Side-chain substitutions in a minibinder against a mycobacterial DNA-binding protein

The target was a DNA-binding protein from Mycobacterium sp., possibly a single domain of it.

Target sequence: MQKALAPEISTWPEENPQLIGSKCASCSAVVFPRQDRCPHCSAGGMSEVKLPRKGTLVAWTTQGFAPGAPYIGPAGKDFVPFGVGLVQLDDVVRVEARLTESDPEKLKWGMDVELTMIPFATDAEGNEIITFAFQPA

Starting binder sequence: GRIYRFRVPAPYPGHLFVEPSEARVGDEVPASALDPNGRPIQLRVKLEDPLEAGPILLQVVRRRPLPDDDTVEVEAEAIAER

Computed backbone of the complex, before any changes:
């Protein structure tokens, strides 16, 4: 059985999942994840919006060793380095996300990326834990 | 990249996205982050060093637990956009 790591942040398991953010009625800022007050102008008029699936890679790094607690993914000899990137979703918002590509020779500023949902871990009951990431488009 | 110090609540993120503002050392500012498993979180972090302009992605490169178990001091490296 598949479970979302964070079911509140996307429309998954709907087809063509989208991340869910907030848009401020006062200043039009868009943010991710959802929140009740605008971090730019402090107003409380935030509405839910579905975010674009495609964007461009603005910055990235690689996690070369297993993170500390509460990390539940592969560790020790089973650890696989993974990418973390800052992705500009169209002209709407920047989001921080895991990348499916971690090879620095394949990652470059401005490359096209798109949202994907990937298995990340298996829990004690055998469920696949699904998280969001961006993959080269 | 430049290293900045923050005080962050525990559990702490491995990477931070911070939008700098007119905040000063000692101010709490909003940050977005991924926890170690990739779950997005919003938190408030306390600046120990002044931020420069522009939103930045930061990679935590060092952490030091404080005697207060609810807070960790982190050093995070700014990743240049270009």
């Amino acid at each position: 059985m598949q479970k979302a790591l964070a079911p509140e942040i996307s429309t998954w398991p709907e087809e063509n999942p989208q991340l869910i953010g907030s848009k401020c009625a006062s200043c039009s800022a868009v943010v991710f994840p959802r929140q009740d007050r605008c971090p730019h102008c402090s107003a409380g008029g935030m509405s839910e919006v579905k975010l674009p699936r495609k964007g461009t890679l603005v910055a990235w790094t690689t996690q070369g060793f297993a993170p500390g607690a509460p990390y539940i993914g592969p560790a020790g000899k089973d650890f696989v380095p993974f990418g973390v990137g800052l992705v500009q979703l169209d002209d709407v918002v920047r989001v921080e996300a895991r990348l499916t590509e971690s090879d620095p020779e394949k990652l470059k500023w401005g490359m096209d990326v798109e949202l994907t949902m990937i298995p990340f871990a298996t829990d004690a009951e055998g469920n696949e834990i699904i998280t969001f990431a961006f993959q080269p488009a | 990249g430049r290293i900045y110090r923050f005080r962050v609540p525990a559990p702490y993120p491995g990477h931070l996205f911070v939008e700098p503002s007119e905040a000063r050392v000692g101010d709490e500012v909003p940050a977005s982050a991924l926890d170690p498993n990739g779950r997005p979180i919003q938190l408030r972090v306390k600046l120990e060093d002044p931020l420069e302009a522009g939103p930045i992605l930061l990679q935590v490169v060092r952490r030091r637990p404080l005697p207060d178990d609810d807070t960790v001091e982190v050093e995070a490296e700014a990743i240049a956009e270009r």

Every structure and binding outcome described here came from a model, not from a measurement.

The first variant changed the binder's leucine 34 to proline and leucine 57 to histidine, which weakened predicted binding. In the starting design, which remained the baseline, strand residue Leu34 lay against target Glu96 and Ala97, and Leu57 against target Ala59, Leu86 and Glu96. The variant could not be placed reliably on the target. Proline can disrupt a strand and histidine is more polar than leucine, so either could have been responsible.

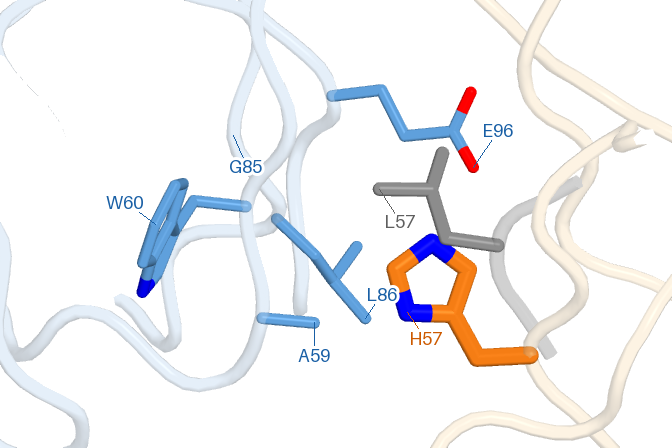
Leucine 57 to histidine near target Ala59, Leu86 and Glu96, with the old side chain gray, the new one orange and target residues blue. In every panel, a dashed line is a polar contact in that particular model; the discussion ignores those that don't recur across predictions.

With leucine 57 to phenylalanine, predicted affinity improved over the baseline. The ring kept the leucine's partners and also reached target Gly85, while binder Phe17 and the backbone of binder Ala33 gained contact with target Glu96. The larger hydrophobic group probably filled the space over the target's small alanine and glycine more completely. This became the baseline.

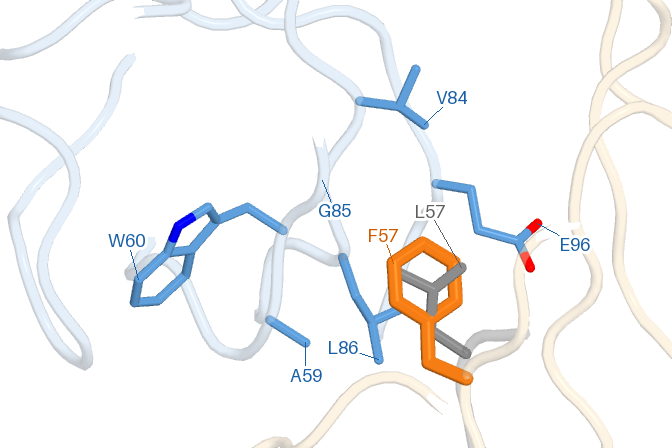
Leucine 57 to phenylalanine beside target Ala59, Gly85, Leu86 and Glu96.

Changing proline 36 to arginine, in a binder loop, made modelled binding stronger. Proline had rested on target Pro67, Pro70 and Tyr71. Arginine kept only Pro67 of these but hydrogen-bonded to the backbone of target Ala69. Exposed loop carbonyls suit a long hydrogen-bond donor, which may have outweighed the lost packing. Arg36 was carried forward.

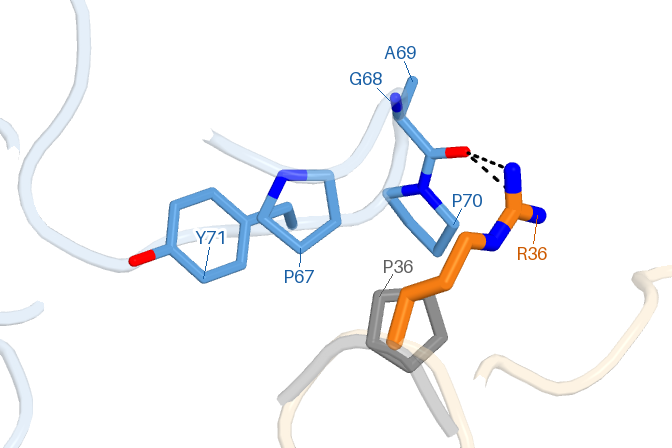
Proline 36 to arginine beside the target loop from Pro67 to Tyr71.

Substituting phenylalanine 17 to leucine, arginine 39 to aspartate and proline 40 to tryptophan greatly reduced predicted affinity. No dependable binding arrangement emerged, and the variant was dropped. Phe17 had covered target Leu86, Arg94 and Glu96, Arg39 had formed a salt bridge with target Glu8, and Pro40 had nestled among target Ile9, Phe32, Pro33 and Phe132. Lost packing, charge repulsion and crowding, respectively, were all plausible causes.

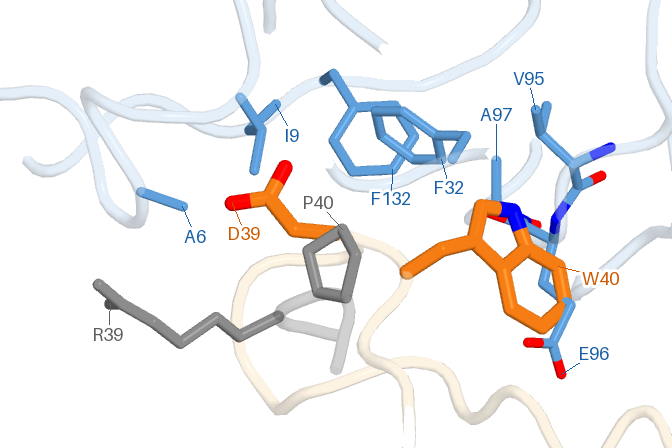
Proline 40 to tryptophan and arginine 39 to aspartate, laid onto the earlier design's pose near target Ala6, Ile9, Phe32 and Phe132.

Arginine 36 to glutamine, phenylalanine 57 to methionine and glutamine 59 to arginine together weakened computed binding. Gln36 still bonded to the backbone of target Ala69. Met57 traded target Glu96 for Val84, while Arg59, on the same strand, kept a hydrogen bond to target Thr61 but lost the packing there and a bond to the Thr62 backbone. That strand may have fitted less closely, though no single substitution could be blamed. The baseline stood.

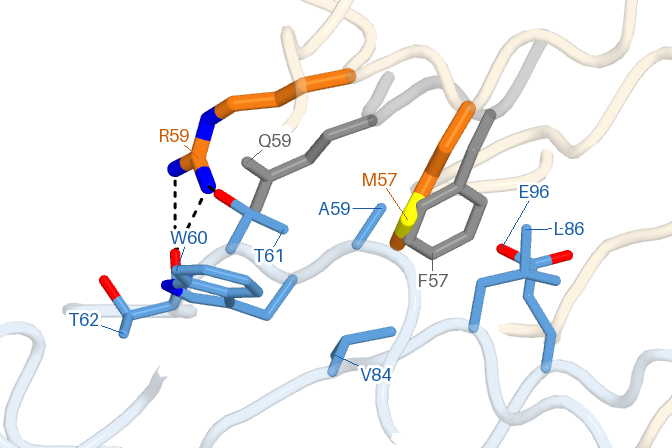
Phenylalanine 57 to methionine and glutamine 59 to arginine near target Thr61, Thr62, Val84, Leu86 and Glu96.

Swapping leucine 16 to glycine left a weaker predicted binder. Leu16 had engaged target Glu96 through a backbone hydrogen bond, and glycine hardly reached it. Binder His15 gained a bond to that glutamate, but binder Phe17, Phe57 and Ile79 each lost packing. Flexible glycine probably loosened the strand that positioned these contacts, and leucine was kept.

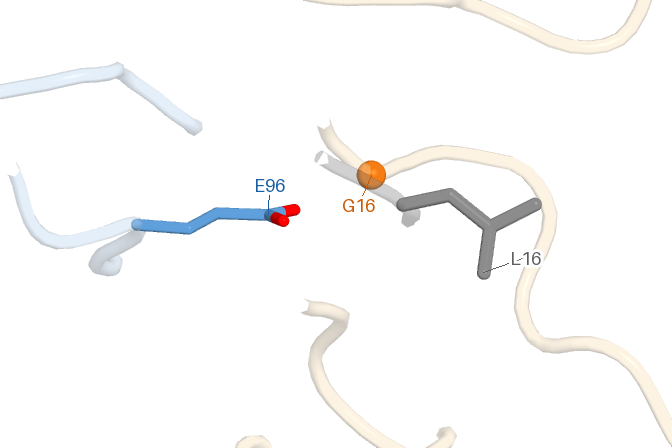
Leucine 16 to glycine beside target Glu96.

Glutamine 42 to threonine with alanine 80 to glutamate strengthened predicted binding. Thr42 stayed against target Pro33 and Gln35 but gave up glutamine's hydrogen bonds to Gln35 and the Phe32 backbone. In its loop, residue 80 made the same backbone hydrogen bond to target Trp109 as before. The contacts did not explain the gain, although threonine does favor strands like the one holding it. Both entered the baseline.

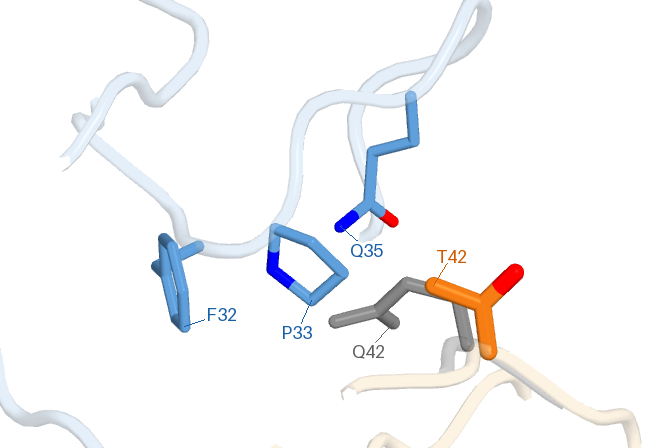
Glutamine 42 to threonine beside target Phe32, Pro33 and Gln35.

On returning arginine 36 to proline, modelled affinity fell below the baseline. Packing against target Pro70 and Tyr71 came back, but the hydrogen bond to the Ala69 backbone disappeared. This supported the inference that arginine's polar reach was worth more than proline's packing, and arginine stayed.

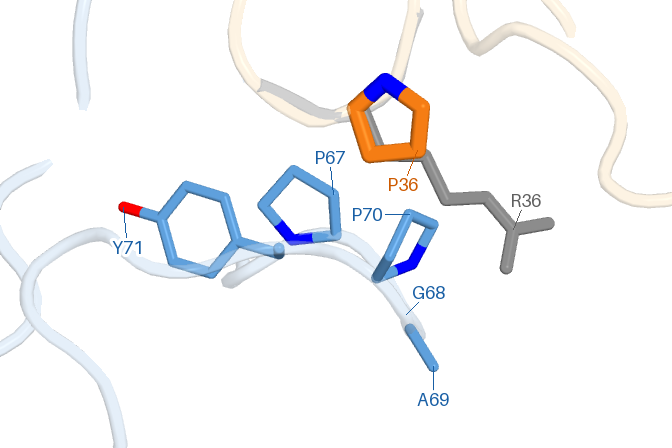
Arginine 36 to proline beside target Pro67, Ala69, Pro70 and Tyr71.

Changing leucine 34 to valine made predicted binding weaker. The shorter side chain still met target Glu96 but no longer reached Ala97. Valine is hydrophobic and well suited to strands, so the likely shortfall was length. Leu34 was retained.

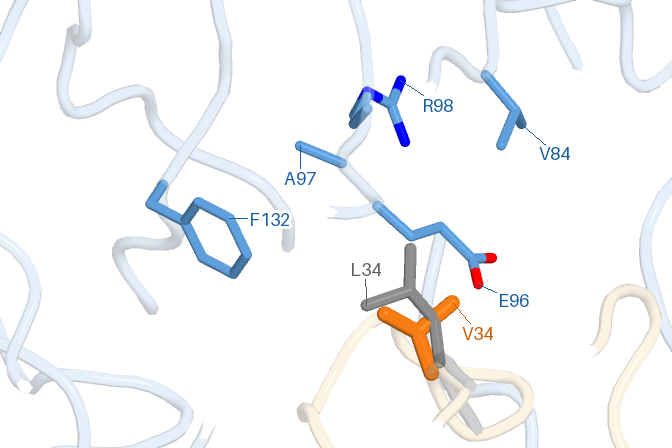
Leucine 34 to valine near target Glu96 and Ala97.

The combination of arginine 36 to proline, isoleucine 56 to valine and glutamate 80 to alanine sharply reduced computed affinity. Pro36 touched target Pro70 and Tyr71 but lost Pro67 and the Ala69 bond, and Ala80 only grazed target Trp109, without the backbone hydrogen bond. Strand residue 56 had no consistent target contact in either form. Proline alone had cost less, so one or both of the others probably added to the loss. None was kept.

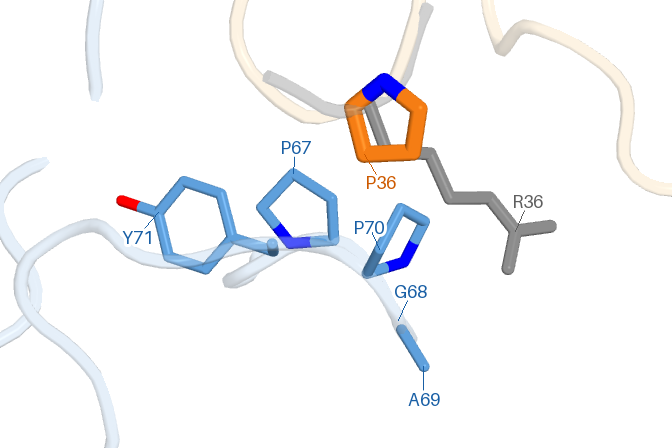
Arginine 36 to proline alongside target residues Pro67 through Tyr71.

At the binder's C-terminal end, isoleucine 79 to alanine, glutamate 81 to aspartate and arginine 82 to leucine greatly weakened predicted binding. The tail lost its packing on target Thr61 and Trp109, its salt bridge to target Arg94 and its backbone hydrogen bond with target Val58. Asp81 lay against target Trp60 instead, which the other two merely brushed. The tail appeared to have slipped out of position, and the baseline was unchanged.

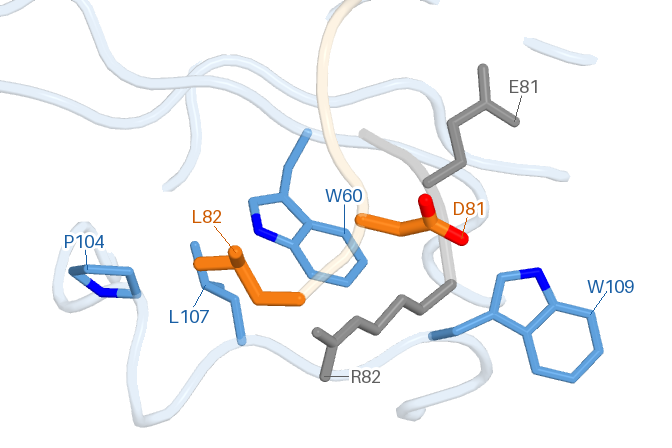
Glutamate 81 to aspartate and arginine 82 to leucine near target Trp60 and Trp109, with the old binder laid onto the new pose.

Swapping tyrosine 12 to glutamate and threonine 42 to valine gave a stronger predicted binder. Loop residue 12 made no lasting target contact before or after, and valine, similar in shape to threonine, met the same target Pro33 and Gln35. The contacts offered no explanation. Both substitutions were carried forward.

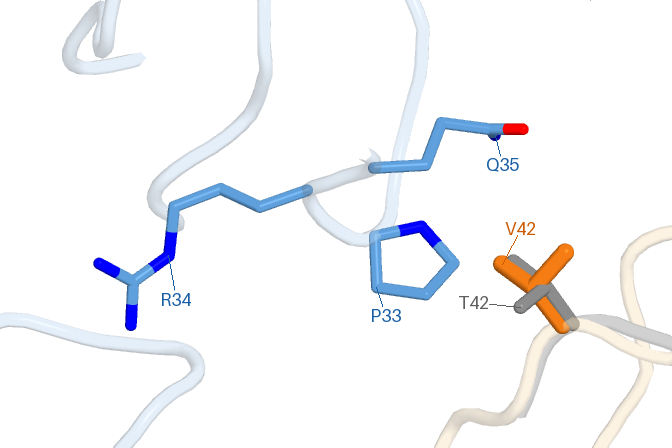
Threonine 42 to valine beside target Pro33, Arg34 and Gln35.

Histidine 15 to phenylalanine, alanine 23 to proline and glutamate 81 to leucine strengthened modelled binding. Phe15 kept histidine's strand position against target Thr61 and Val84, while Pro23, in a loop, had no steady target partner. Leu81 exchanged contact with target Ala59 and the Arg94 salt bridge for packing on Leu86. Elsewhere, binder Pro11 reached target Pro70, and binder Glu19 lost target Pro39 and His40. Greasier side chains may have suited the exposed valine and leucine, but the credit could not be divided. All three joined the baseline.

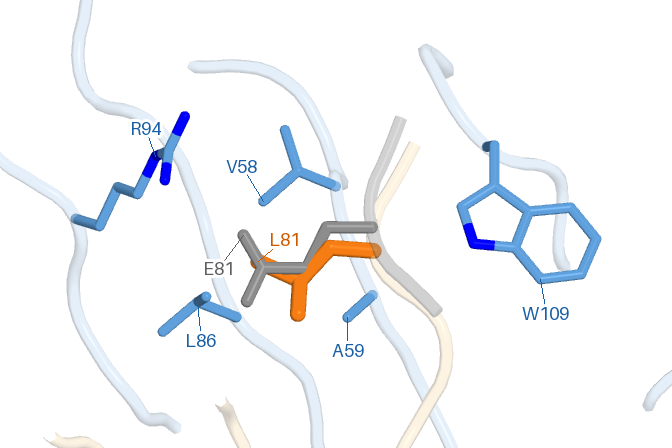
Glutamate 81 to leucine near target Val58, Ala59, Leu86 and Arg94.

With valine 42 to threonine, predicted affinity stayed about the same. Both side chains lay against target Pro33 and Gln35, and losses elsewhere, at target Gly68 and Pro70, had little apparent effect. The hydroxyl seemed unimportant, hinting that the earlier gain owed more to Glu12, although the baseline had since changed. Valine remained.

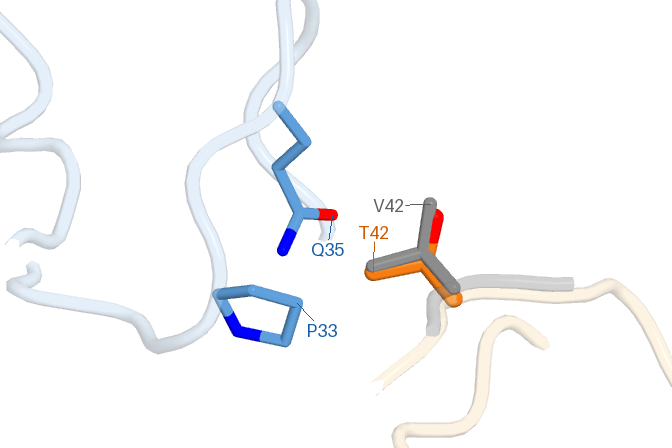
Valine 42 to threonine beside target Pro33 and Gln35.

Changing glycine 14 to leucine, proline 30 to threonine and glycine 38 to leucine made predicted binding stronger. Both glycines were strand residues with little or no target contact. Leu14 now reached target Pro67, and Leu38 lay against target Phe82 and Arg98, while Thr30 kept proline's contact with target Pro39. Binder Ser32 moved its hydrogen bond from target Glu96 to the Phe32 backbone. Covering unused surface and steadying the strands were plausible reasons, though the substitutions were not tested separately. This became the baseline.

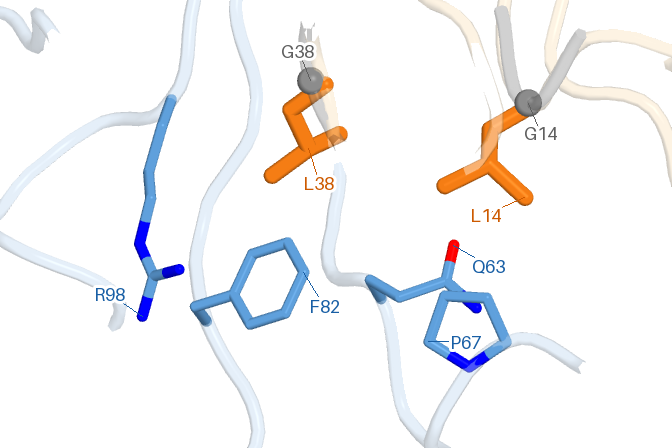
Glycine 38 to leucine and glycine 14 to leucine near target Pro67, Phe82 and Arg98.

The leucine 81 to isoleucine substitution was roughly neutral for computed affinity. Isoleucine kept target Leu86 and touched Val58 in place of Ala59, suggesting that this hydrophobic patch accepted either shape. Leucine stayed.

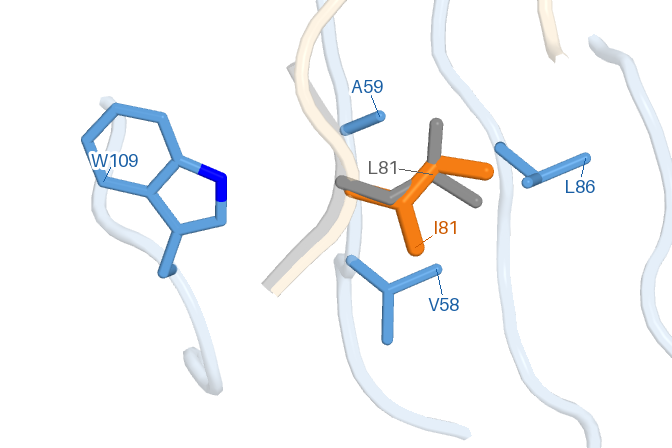
Leucine 81 to isoleucine near target Val58, Ala59 and Leu86.

Phenylalanine 57 to isoleucine with glutamate 80 to glutamine weakened predicted binding. Ile57 retained target Leu86 but lost Ala59, Gly85 and Glu96, and Gln80 no longer rested on target Trp109. Binder Ser32 and Gln59 also lost hydrogen bonds to the target backbone. The shrunken footprint fitted a preference for a broad ring at 57, though Gln80 may have contributed. Neither was adopted.

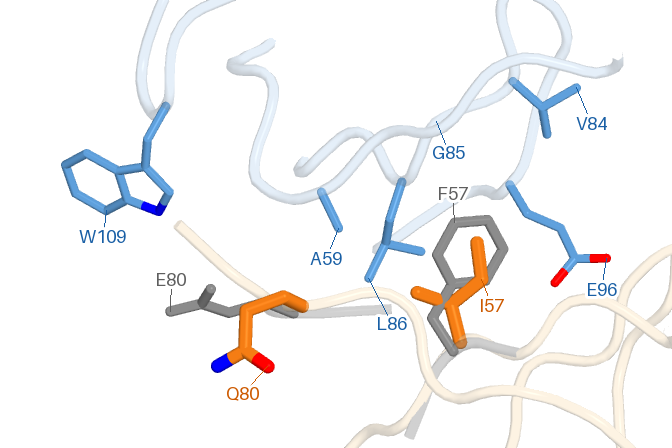
Phenylalanine 57 to isoleucine and glutamate 80 to glutamine near target Ala59, Gly85, Leu86, Glu96 and Trp109.

Swapping phenylalanine 17 to tyrosine and arginine 82 to alanine left predicted binding about equally strong. Tyrosine covered the same target Leu86, Arg94 and Glu96. Ala82 kept both the backbone hydrogen bond with target Val58 and contact with Trp109, suggesting that the main chain mattered more there than arginine's charge. The baseline stood.

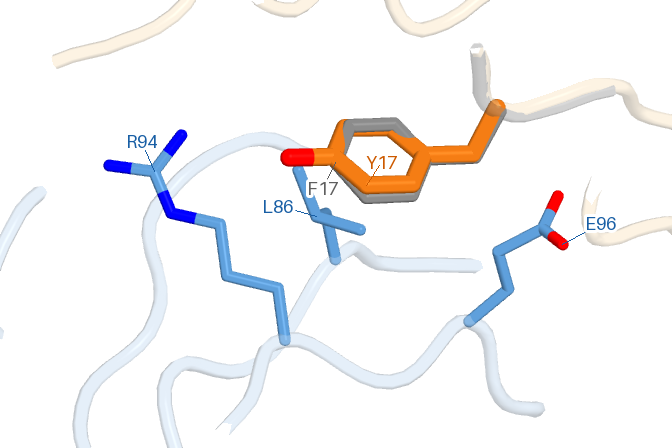
Phenylalanine 17 to tyrosine beside target Leu86, Arg94 and Glu96.

The best design overall was the baseline set when Leu14, Thr30 and Leu38 were introduced. It also carried Glu12, Phe15, Pro23, Arg36, Val42, Phe57, Glu80 and Leu81. It was predicted to bind far better than the starting design, with a confidently modelled interface.

Final binder sequence: GRIYRFRVPAPEPLFLFVEPSEPRVGDEVTASALDRNLRPIVLRVKLEDPLEAGPIFLQVVRRRPLPDDDTVEVEAEAIELR

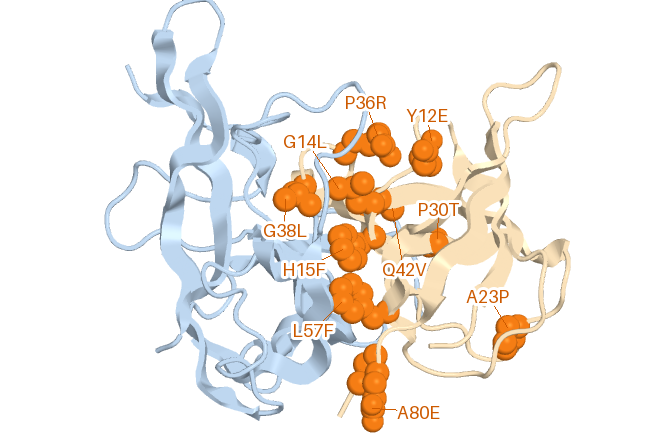
The whole final complex, with the target pale blue, the binder pale orange and side chains that differ from the start as orange spheres.

The predictions favored broad hydrophobic coverage of the target's strands around Ala59, Val84, Leu86 and Glu96. The clearest preferences were phenylalanine at binder position 57 and leucine at 34, supported by an aromatic ring at 17 and leucine or isoleucine at 81. Phe15, Leu14 and Leu38 extended that coverage, although each arrived with other substitutions. At the target loop around Ala69, the predictions favored arginine at binder position 36, hydrogen-bonding to the backbone. The best design also kept binder Arg39 paired with target Glu8, compact Pro40 against target Phe32 and Phe132, Gln59 bonded to target Thr61, and its tail seated against target Val58 and Trp109. Binder position 42 accepted valine or threonine.

The predictions argued against glycine at binder position 16, a shorter side chain at 34 and proline at 36. With less certainty about individual causes, they also disfavored proline at 34, replacing the ring at 57, charge reversal at 39, bulk at 40 and substitutions that dislodged the tail.